# Nanobody mutations against a YCII-related protein

The target is a YCII-related domain-containing protein from Flaviaesturariibacter.

Target sequence: MFLINLTYRVAPDEVDRHLDAHRVFLERGYADGHFICSGPKAPRTGGIILARGDYDSIMRLIAEDPFYVHSVAEYHLQEFQPTMWAKGFDLTPGPSPGGEG

Starting nanobody, numbered sequentially like the target: QVQLQESGGGLVAAGGSLRLSCAASGNISSFDDMGWYRQAPGKERELVASILREGYKLYADSVKGRFTISRDNAKNTVYLAMASLKPEDTAVYYCAAYRYRRSGGSVTILGANIYWGQGTQVTVSS

Backbone model:
Amino acid sequence: MFLINLTYRVAPDEVDRHLDAHRVFLERGYADGHFICSGPKAPRTGGIILARGDYDSIMRLIAEDPFYVHSVAEYHLQEFQPTMWAKGFDLTPGPSPGGEG
Amino acid sequence: QVQLQESGGGLVAAGGSLRLSCAASGNISSFDDMGWYRQAPGKERELVASILREGYKLYADSVKGRFTISRDNAKNTVYLAMASLKPEDTAVYYCAAYRYRRSGGSVTILGANIYWGQGTQVTVSS
Repeated sequence: MFLINLTYRVAPDEVDRHLDAHRVFLERGYADGHFICSGPKAPRTGGIILARGDYDSIMRLIAEDPFYVHSVAEYHLQEFQPTMWAKGFDLTPGPSPGGEG
Repeated sequence: QVQLQESGGGLVAAGGSLRLSCAASGNISSFDDMGWYRQAPGKERELVASILREGYKLYADSVKGRFTISRDNAKNTVYLAMASLKPEDTAVYYCAAYRYRRSGGSVTILGANIYWGQGTQVTVSS
């Protein structure tokens, strides 16, 4: 799994110019089953994405992020292997991607 | 220090073809992402095409089916084959390369790790 930490390197109005397209990128990551949760930092200096997948799959998604393409944010990716989780947040590889249980 | 040098630009009639080359001073297999951007007068720089280290290719919608990005590691060169050129493709084309920083099982992508060429002019006349 990956913790993806974005830090904005442009003014807030420049971030906002790309925000709608960035949300489309996020929706694709959720639809593909890679993104688990995401949100703005507090204070709003960037965002965090918790993602499942291998490195190459995650990097392909990031390459399409408008924040990457337009250099809006710097990215720090930390890979980790979850071994513990709350009930209702099962972070193991699903019981069967493709229905194999 | 990495240096990128574009070539292959010029004047071409609409419907014509050009092949842009970007020669790198370093080993291009060490870059995580290489690509072509373009900037027309009075417009913002936009992504045209990129290729990731593992070979995954991305294209702007406006060039899909007409442009092809490729790389040749032996020649340290990235190519953009442009076909069916249109007047709206007129721009300065820039080569860009990203090398991600890796440390302690993490990956960092910084704006300062982006290397840019000087640009090559492509002009498409109708």

All structures and binding outcomes here are computational estimates, and none has been measured.

## Candidate 1

The starting nanobody is the first reference, and its CDR1 residue Asp33 hydrogen-bonds to target Tyr68. Phenylalanine in place of Asp33: keep or toss, binding-wise?

Toss; predicted binding worsens sharply, and no reliable complex emerges. Phenylalanine cannot supply that hydrogen bond, and its ring may crowd the site.

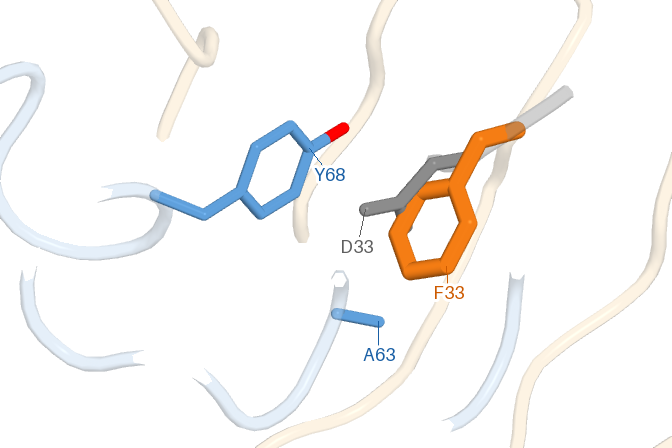
Phenylalanine (orange) in place of binder Asp33 (gray), with target Ala63 and Tyr68 (blue). Throughout, dashed lines are the polar contacts of just the one model drawn; a bond that most other predictions lack is treated as absent in the text.

## Candidate 2

Binder Tyr100, in CDR3, rests against target Met59 and hydrogen-bonds to Tyr68. Does valine in place of Tyr100 render the binder less effective at binding the target?

Yes, it is predicted to be far less effective, and its placement becomes uncertain. Valine has no hydroxyl and is probably too short to cover the same surface.

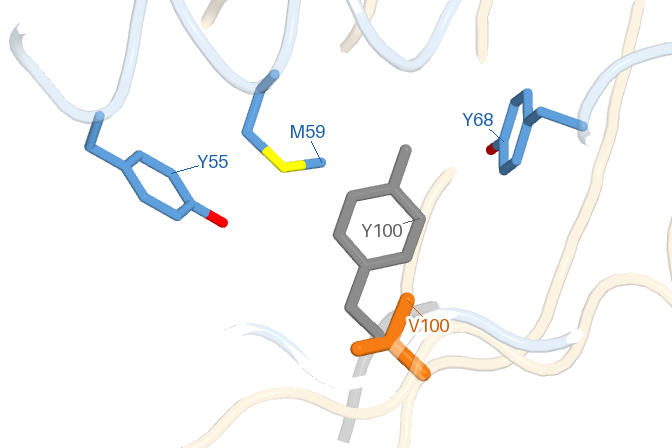
Valine in place of Tyr100, with target Tyr55, Met59 and Tyr68.

## Candidate 3

Binder Leu52, in CDR2, lies against Arg60 and Ala63 on a target helix. What is the predicted consequence of alanine in place of Leu52 for target engagement?

Probably much weaker engagement, with no dependable docking. Cutting leucine back to a methyl group likely leaves a gap in the nonpolar packing.

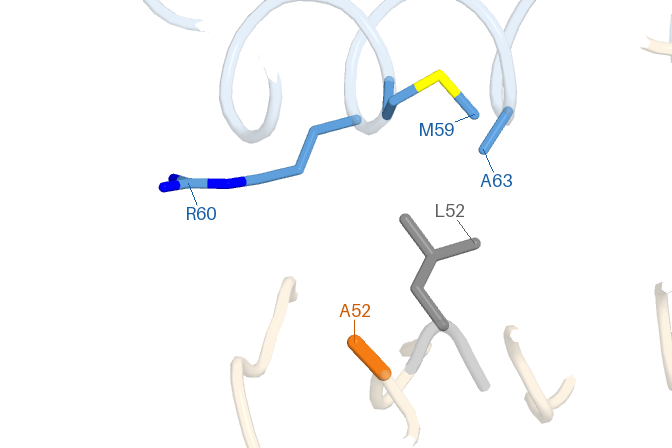
Alanine in place of Leu52, with target Met59, Arg60 and Ala63.

## Candidate 4

Binder Tyr56, also in CDR2, leans on target Arg60 and hydrogen-bonds to Glu64. Is complex formation favored or disfavored by histidine in place of Tyr56?

Strongly disfavored in the prediction, which settles on no convincing arrangement. The smaller, more polar ring may cover Arg60 poorly and fall short of Glu64.

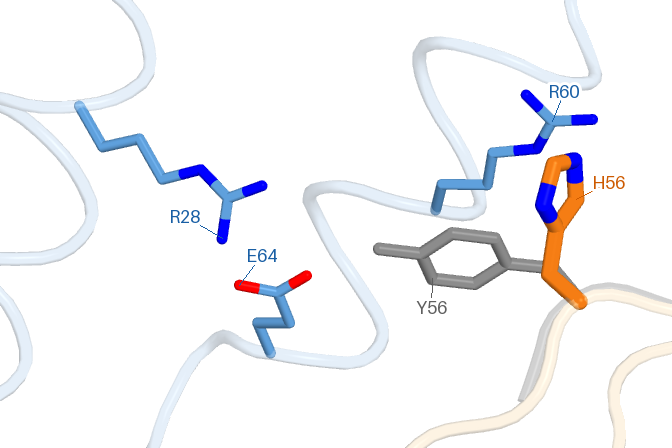
Histidine in place of Tyr56, laid onto the earlier design's pose, with target Arg28, Arg60 and Glu64.

## Candidate 5

Binder Val107, in CDR3, touches target Tyr55 while its backbone hydrogen-bonds with that of Leu77, in a strand. What happens to affinity with glutamine in place of Val107?

Predicted affinity falls steeply, and the binding geometry is left unresolved. Valine's branched shape suits strand pairing, which a flexible, polar side chain may support less well.

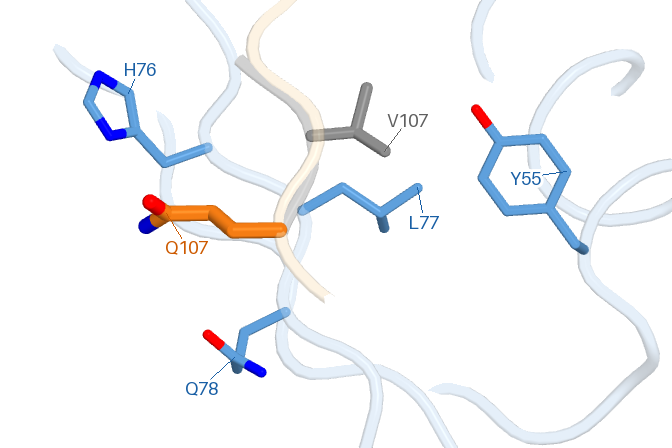
Glutamine in place of Val107, with target Tyr55, His76, Leu77 and Gln78.

## Candidate 6

The reference still has Val107 against target Tyr55 and paired with Leu77. Phenylalanine in place of Val107: keep or toss?

Toss; modelled binding is far worse, again without a trustworthy complex. Being hydrophobic is apparently not enough. Both replacements are larger than valine, suggesting that space here is tight.

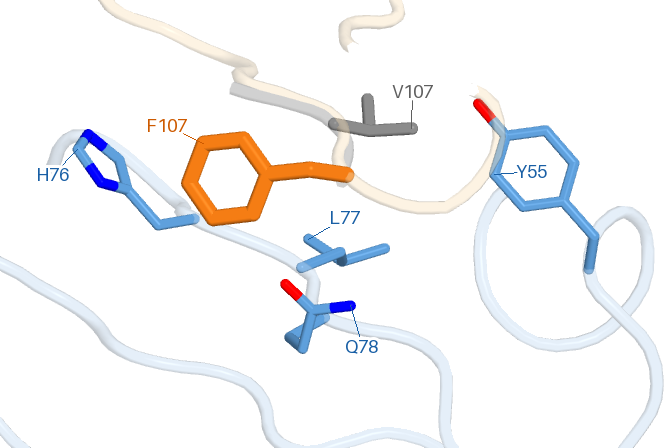
Phenylalanine in place of Val107, with target Tyr55, His76, Leu77 and Gln78.

## Candidate 7

Binder Tyr98, in CDR3, only grazes target Tyr68 and Ser71. Does arginine in place of Tyr98 make the binder less effective?

No, it is predicted to be more effective, and this candidate becomes the reference. Arg98 lies against target Tyr68 and hydrogen-bonds to the backbone of Tyr68 and Val69. Its long, positive side chain plausibly suits carbonyl oxygens exposed near the helix end.

Neighboring contacts shift too. Binder Val107 now meets target His76 and Gln78, and Thr108 pairs with the Leu77 backbone. Meanwhile, binder Tyr100 loses its hydrogen bond to Tyr68, and Ser106 loses its hydrogen bond and packing with His76.

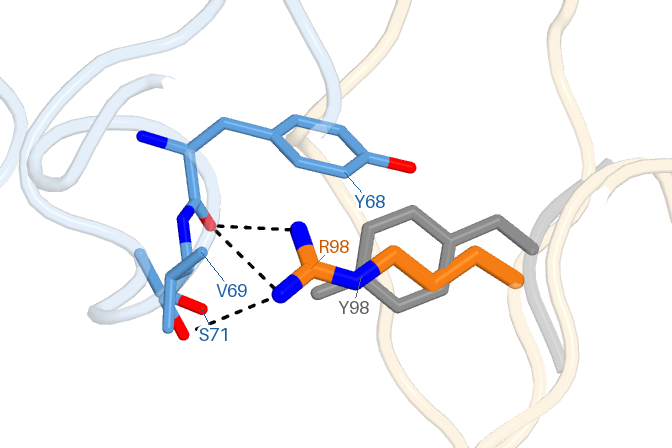
Arginine in place of Tyr98, with target Tyr68, Val69 and Ser71.

## Candidate 8

The Arg98 reference retains Tyr56, which contacts target Arg60 and Glu64. How is lysine in place of Tyr56 expected to affect engagement?

Engagement is expected to be much weaker, and the nanobody cannot be placed with confidence. Lysine could pair with Glu64 but would bring positive charge beside Arg60. Together with the histidine result, this suggests that tyrosine's broad, neutral ring matters.

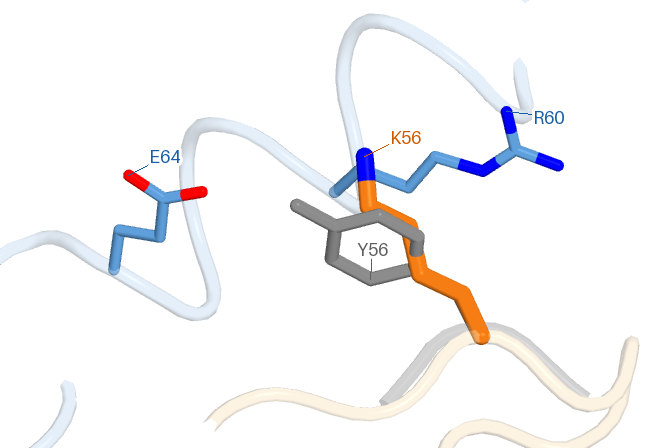
Lysine in place of Tyr56, laid onto the earlier design's pose, with target Arg60 and Glu64.

## Candidate 9

Binder Arg101, in CDR3, just brushes target Glu74. Is complex formation favored or disfavored by alanine in place of Arg101?

Neither; predicted formation is about the same, and the reference keeps Arg101. Alanine makes no persistent target contact. Despite the opposite charges, the arginine's glancing encounter with Glu74 seems to contribute little.

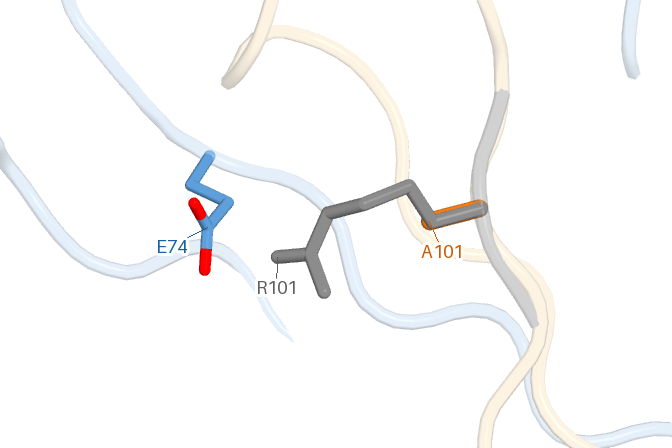
Alanine in place of Arg101, with target Glu74.

## Candidate 10

In the reference, CDR3 residue Ile109 sits against Glu74 and His76 of the target strand. What happens to affinity with proline in place of Ile109?

Computed affinity drops heavily, and no credible bound structure results. Proline lacks a backbone NH and restricts the chain, so it probably disrupts pairing along the strand, where Ile109 bonds to the Tyr75 backbone in the starting design.

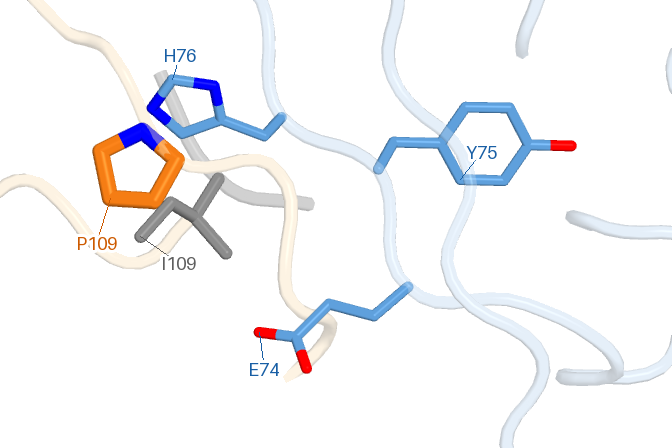
Proline in place of Ile109, with target Glu74, Tyr75 and His76.

## Candidate 11

Binder Arg98 rests on target Tyr68 and hydrogen-bonds to the backbone of Tyr68 and Val69. Glutamine in place of Arg98: keep or toss?

Toss; predicted binding deteriorates greatly, leaving the docking in doubt. Glutamine can donate hydrogen bonds, but it is shorter and uncharged, so it may not engage the same backbone oxygens.

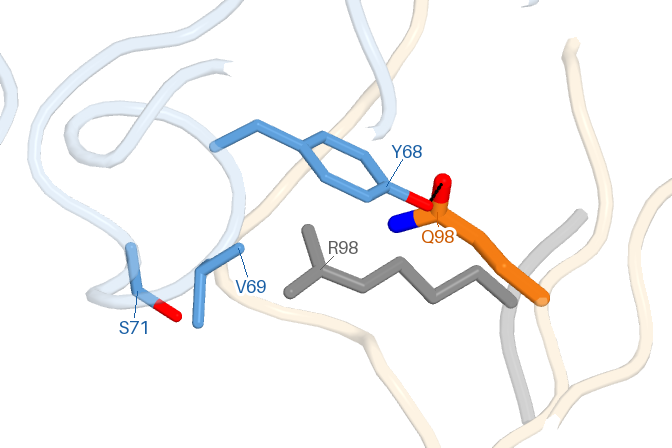
Glutamine in place of Arg98, with target Tyr68, Val69 and Ser71.

## Candidate 12

Arg98 remains in the reference, contacting target Tyr68 and Val69. Does methionine in place of Arg98 leave the binder less effective?

Yes, far less effective by prediction, with no well-defined complex. Methionine is long and flexible but has no side-chain hydrogen-bond donor, so packing alone seems unable to replace arginine.

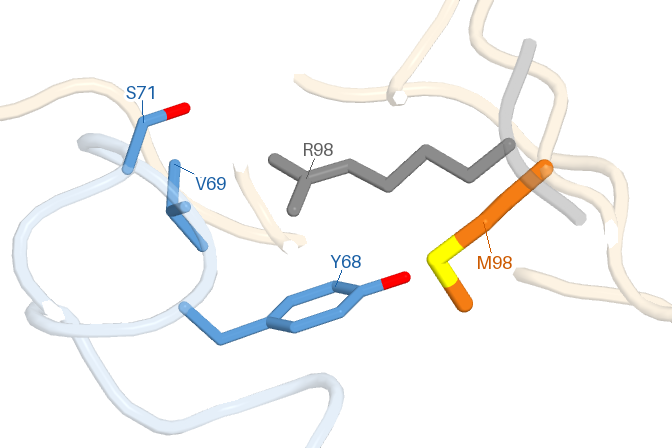
Methionine in place of Arg98, with target Tyr68, Val69 and Ser71.

## Candidate 13

Binder Glu54, in CDR2, forms a salt bridge with target Arg60 but lies near the like-charged Asp56. What does aspartate in place of Glu54 mean for predicted engagement?

Probably stronger engagement, and Asp54 joins Arg98 in the reference. It keeps the salt bridge and now packs against Asp56, so the like charges remain close.

Elsewhere, binder Tyr100 regains its hydrogen bond to target Tyr68 and packs against it, while the Gly105 backbone bonds to Gln78. Arg98 releases target Val69, and Val107 leaves His76 and Gln78. The shorter acid may let the loops settle better, though the contacts give no clear explanation.

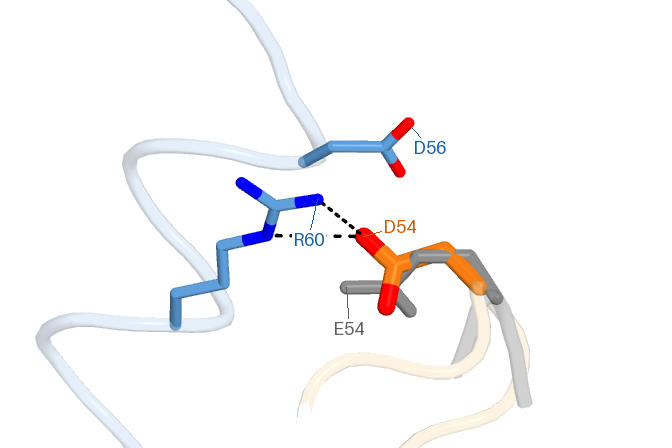
Aspartate in place of Glu54, with target Asp56 and Arg60.

## Candidate 14

Binder Ser106, in CDR3, touches target His76. Is complex formation favored or disfavored by glutamine in place of Ser106?

Neither; modelled formation hardly changes, so Ser106 stays. Gln106 lies against target Gln78 instead, and binder Thr108 gains packing and a hydrogen bond with His76. Binder Gly105 loses its backbone pairing with Glu79, so gains and losses may cancel.

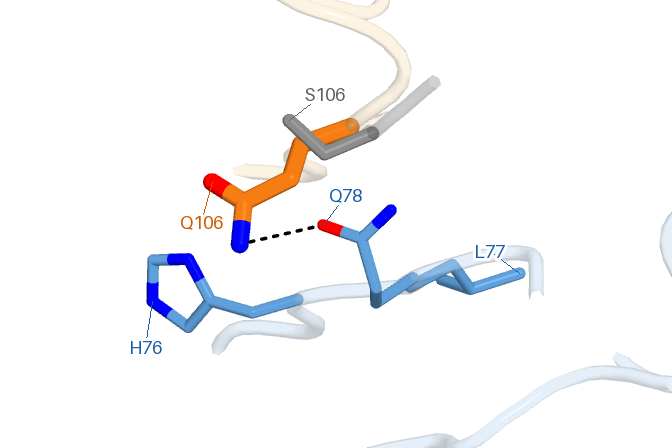
Glutamine in place of Ser106, with target His76, Leu77 and Gln78.

## Candidate 15

Binder Arg98 now rests on target Tyr68 and hydrogen-bonds only to that residue's backbone. What happens to affinity with phenylalanine in place of Arg98?

Predicted affinity plunges, and no reliable orientation is found. A ring could pack against Tyr68 but cannot donate that hydrogen bond. Arginine's advantage over tyrosine, glutamine, methionine and phenylalanine likely comes from combining reach, charge and hydrogen-bond donors.

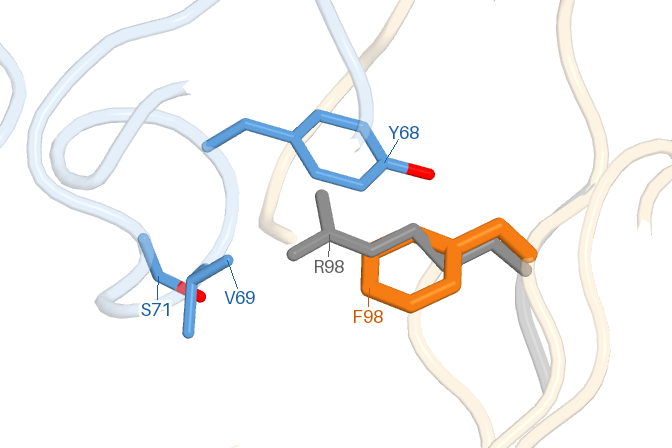
Phenylalanine in place of Arg98, with target Tyr68, Val69 and Ser71.

## Candidate 16

Binder Gly111, in CDR3, makes only marginal contact with target Glu74. Leucine in place of Gly111: keep or toss?

Keep; predicted binding improves greatly, making this the reference. Leu111 nestles against target Arg9, Ser71 and Glu74, and its backbone hydrogen-bonds to Glu74. It probably covers the carbon-rich portions of these polar residues and may also steady a loop that glycine left flexible.

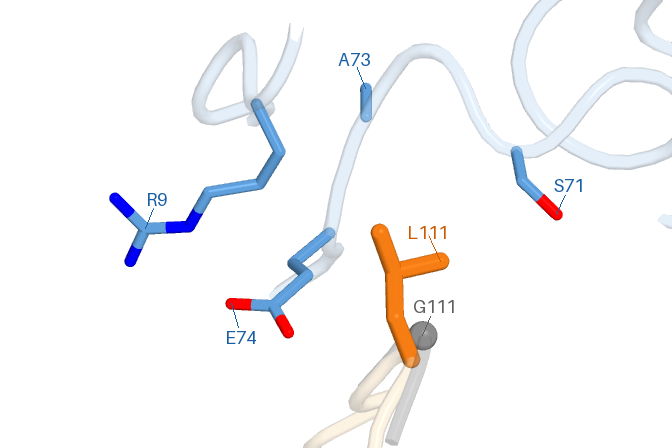
Leucine in place of Gly111, with target Arg9, Ser71, Ala73 and Glu74.

## What this target wants from a binder

The best design overall carries Asp54, Arg98 and Leu111. Its modelled interface is confident, and it is predicted to bind far better than the starting nanobody.

Final sequence: QVQLQESGGGLVAAGGSLRLSCAASGNISSFDDMGWYRQAPGKERELVASILRDGYKLYADSVKGRFTISRDNAKNTVYLAMASLKPEDTAVYYCAARRYRRSGGSVTILLANIYWGQGTQVTVSS

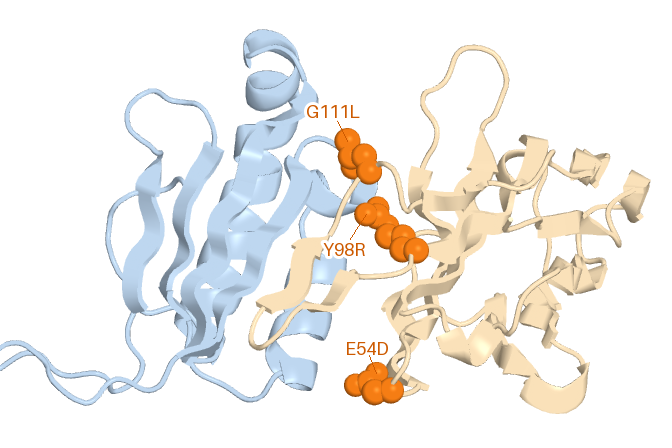
The final complex, with the target pale blue, the binder pale orange and the side chains that differ from the start as orange spheres.

Around target Tyr68, the predictions favor side chains that both pack and hydrogen-bond: binder Asp33, Arg98 and Tyr100. Near target Arg60, they favor leucine at binder position 52, tyrosine's broad ring at 56 and a short acid at 54.

Along the target strand from Glu74 to Glu79, they favor backbone pairing, with compact valine at binder position 107, isoleucine at 109 and leucine's added bulk at 111. Positions 101 and 106 each tolerate the one mutation tried.

The predictions argue against trimming Leu52 or Tyr100, swapping Tyr56 for histidine or lysine, enlarging Val107, putting proline at 109, and giving up the charged hydrogen-bonding groups at 33 and 98.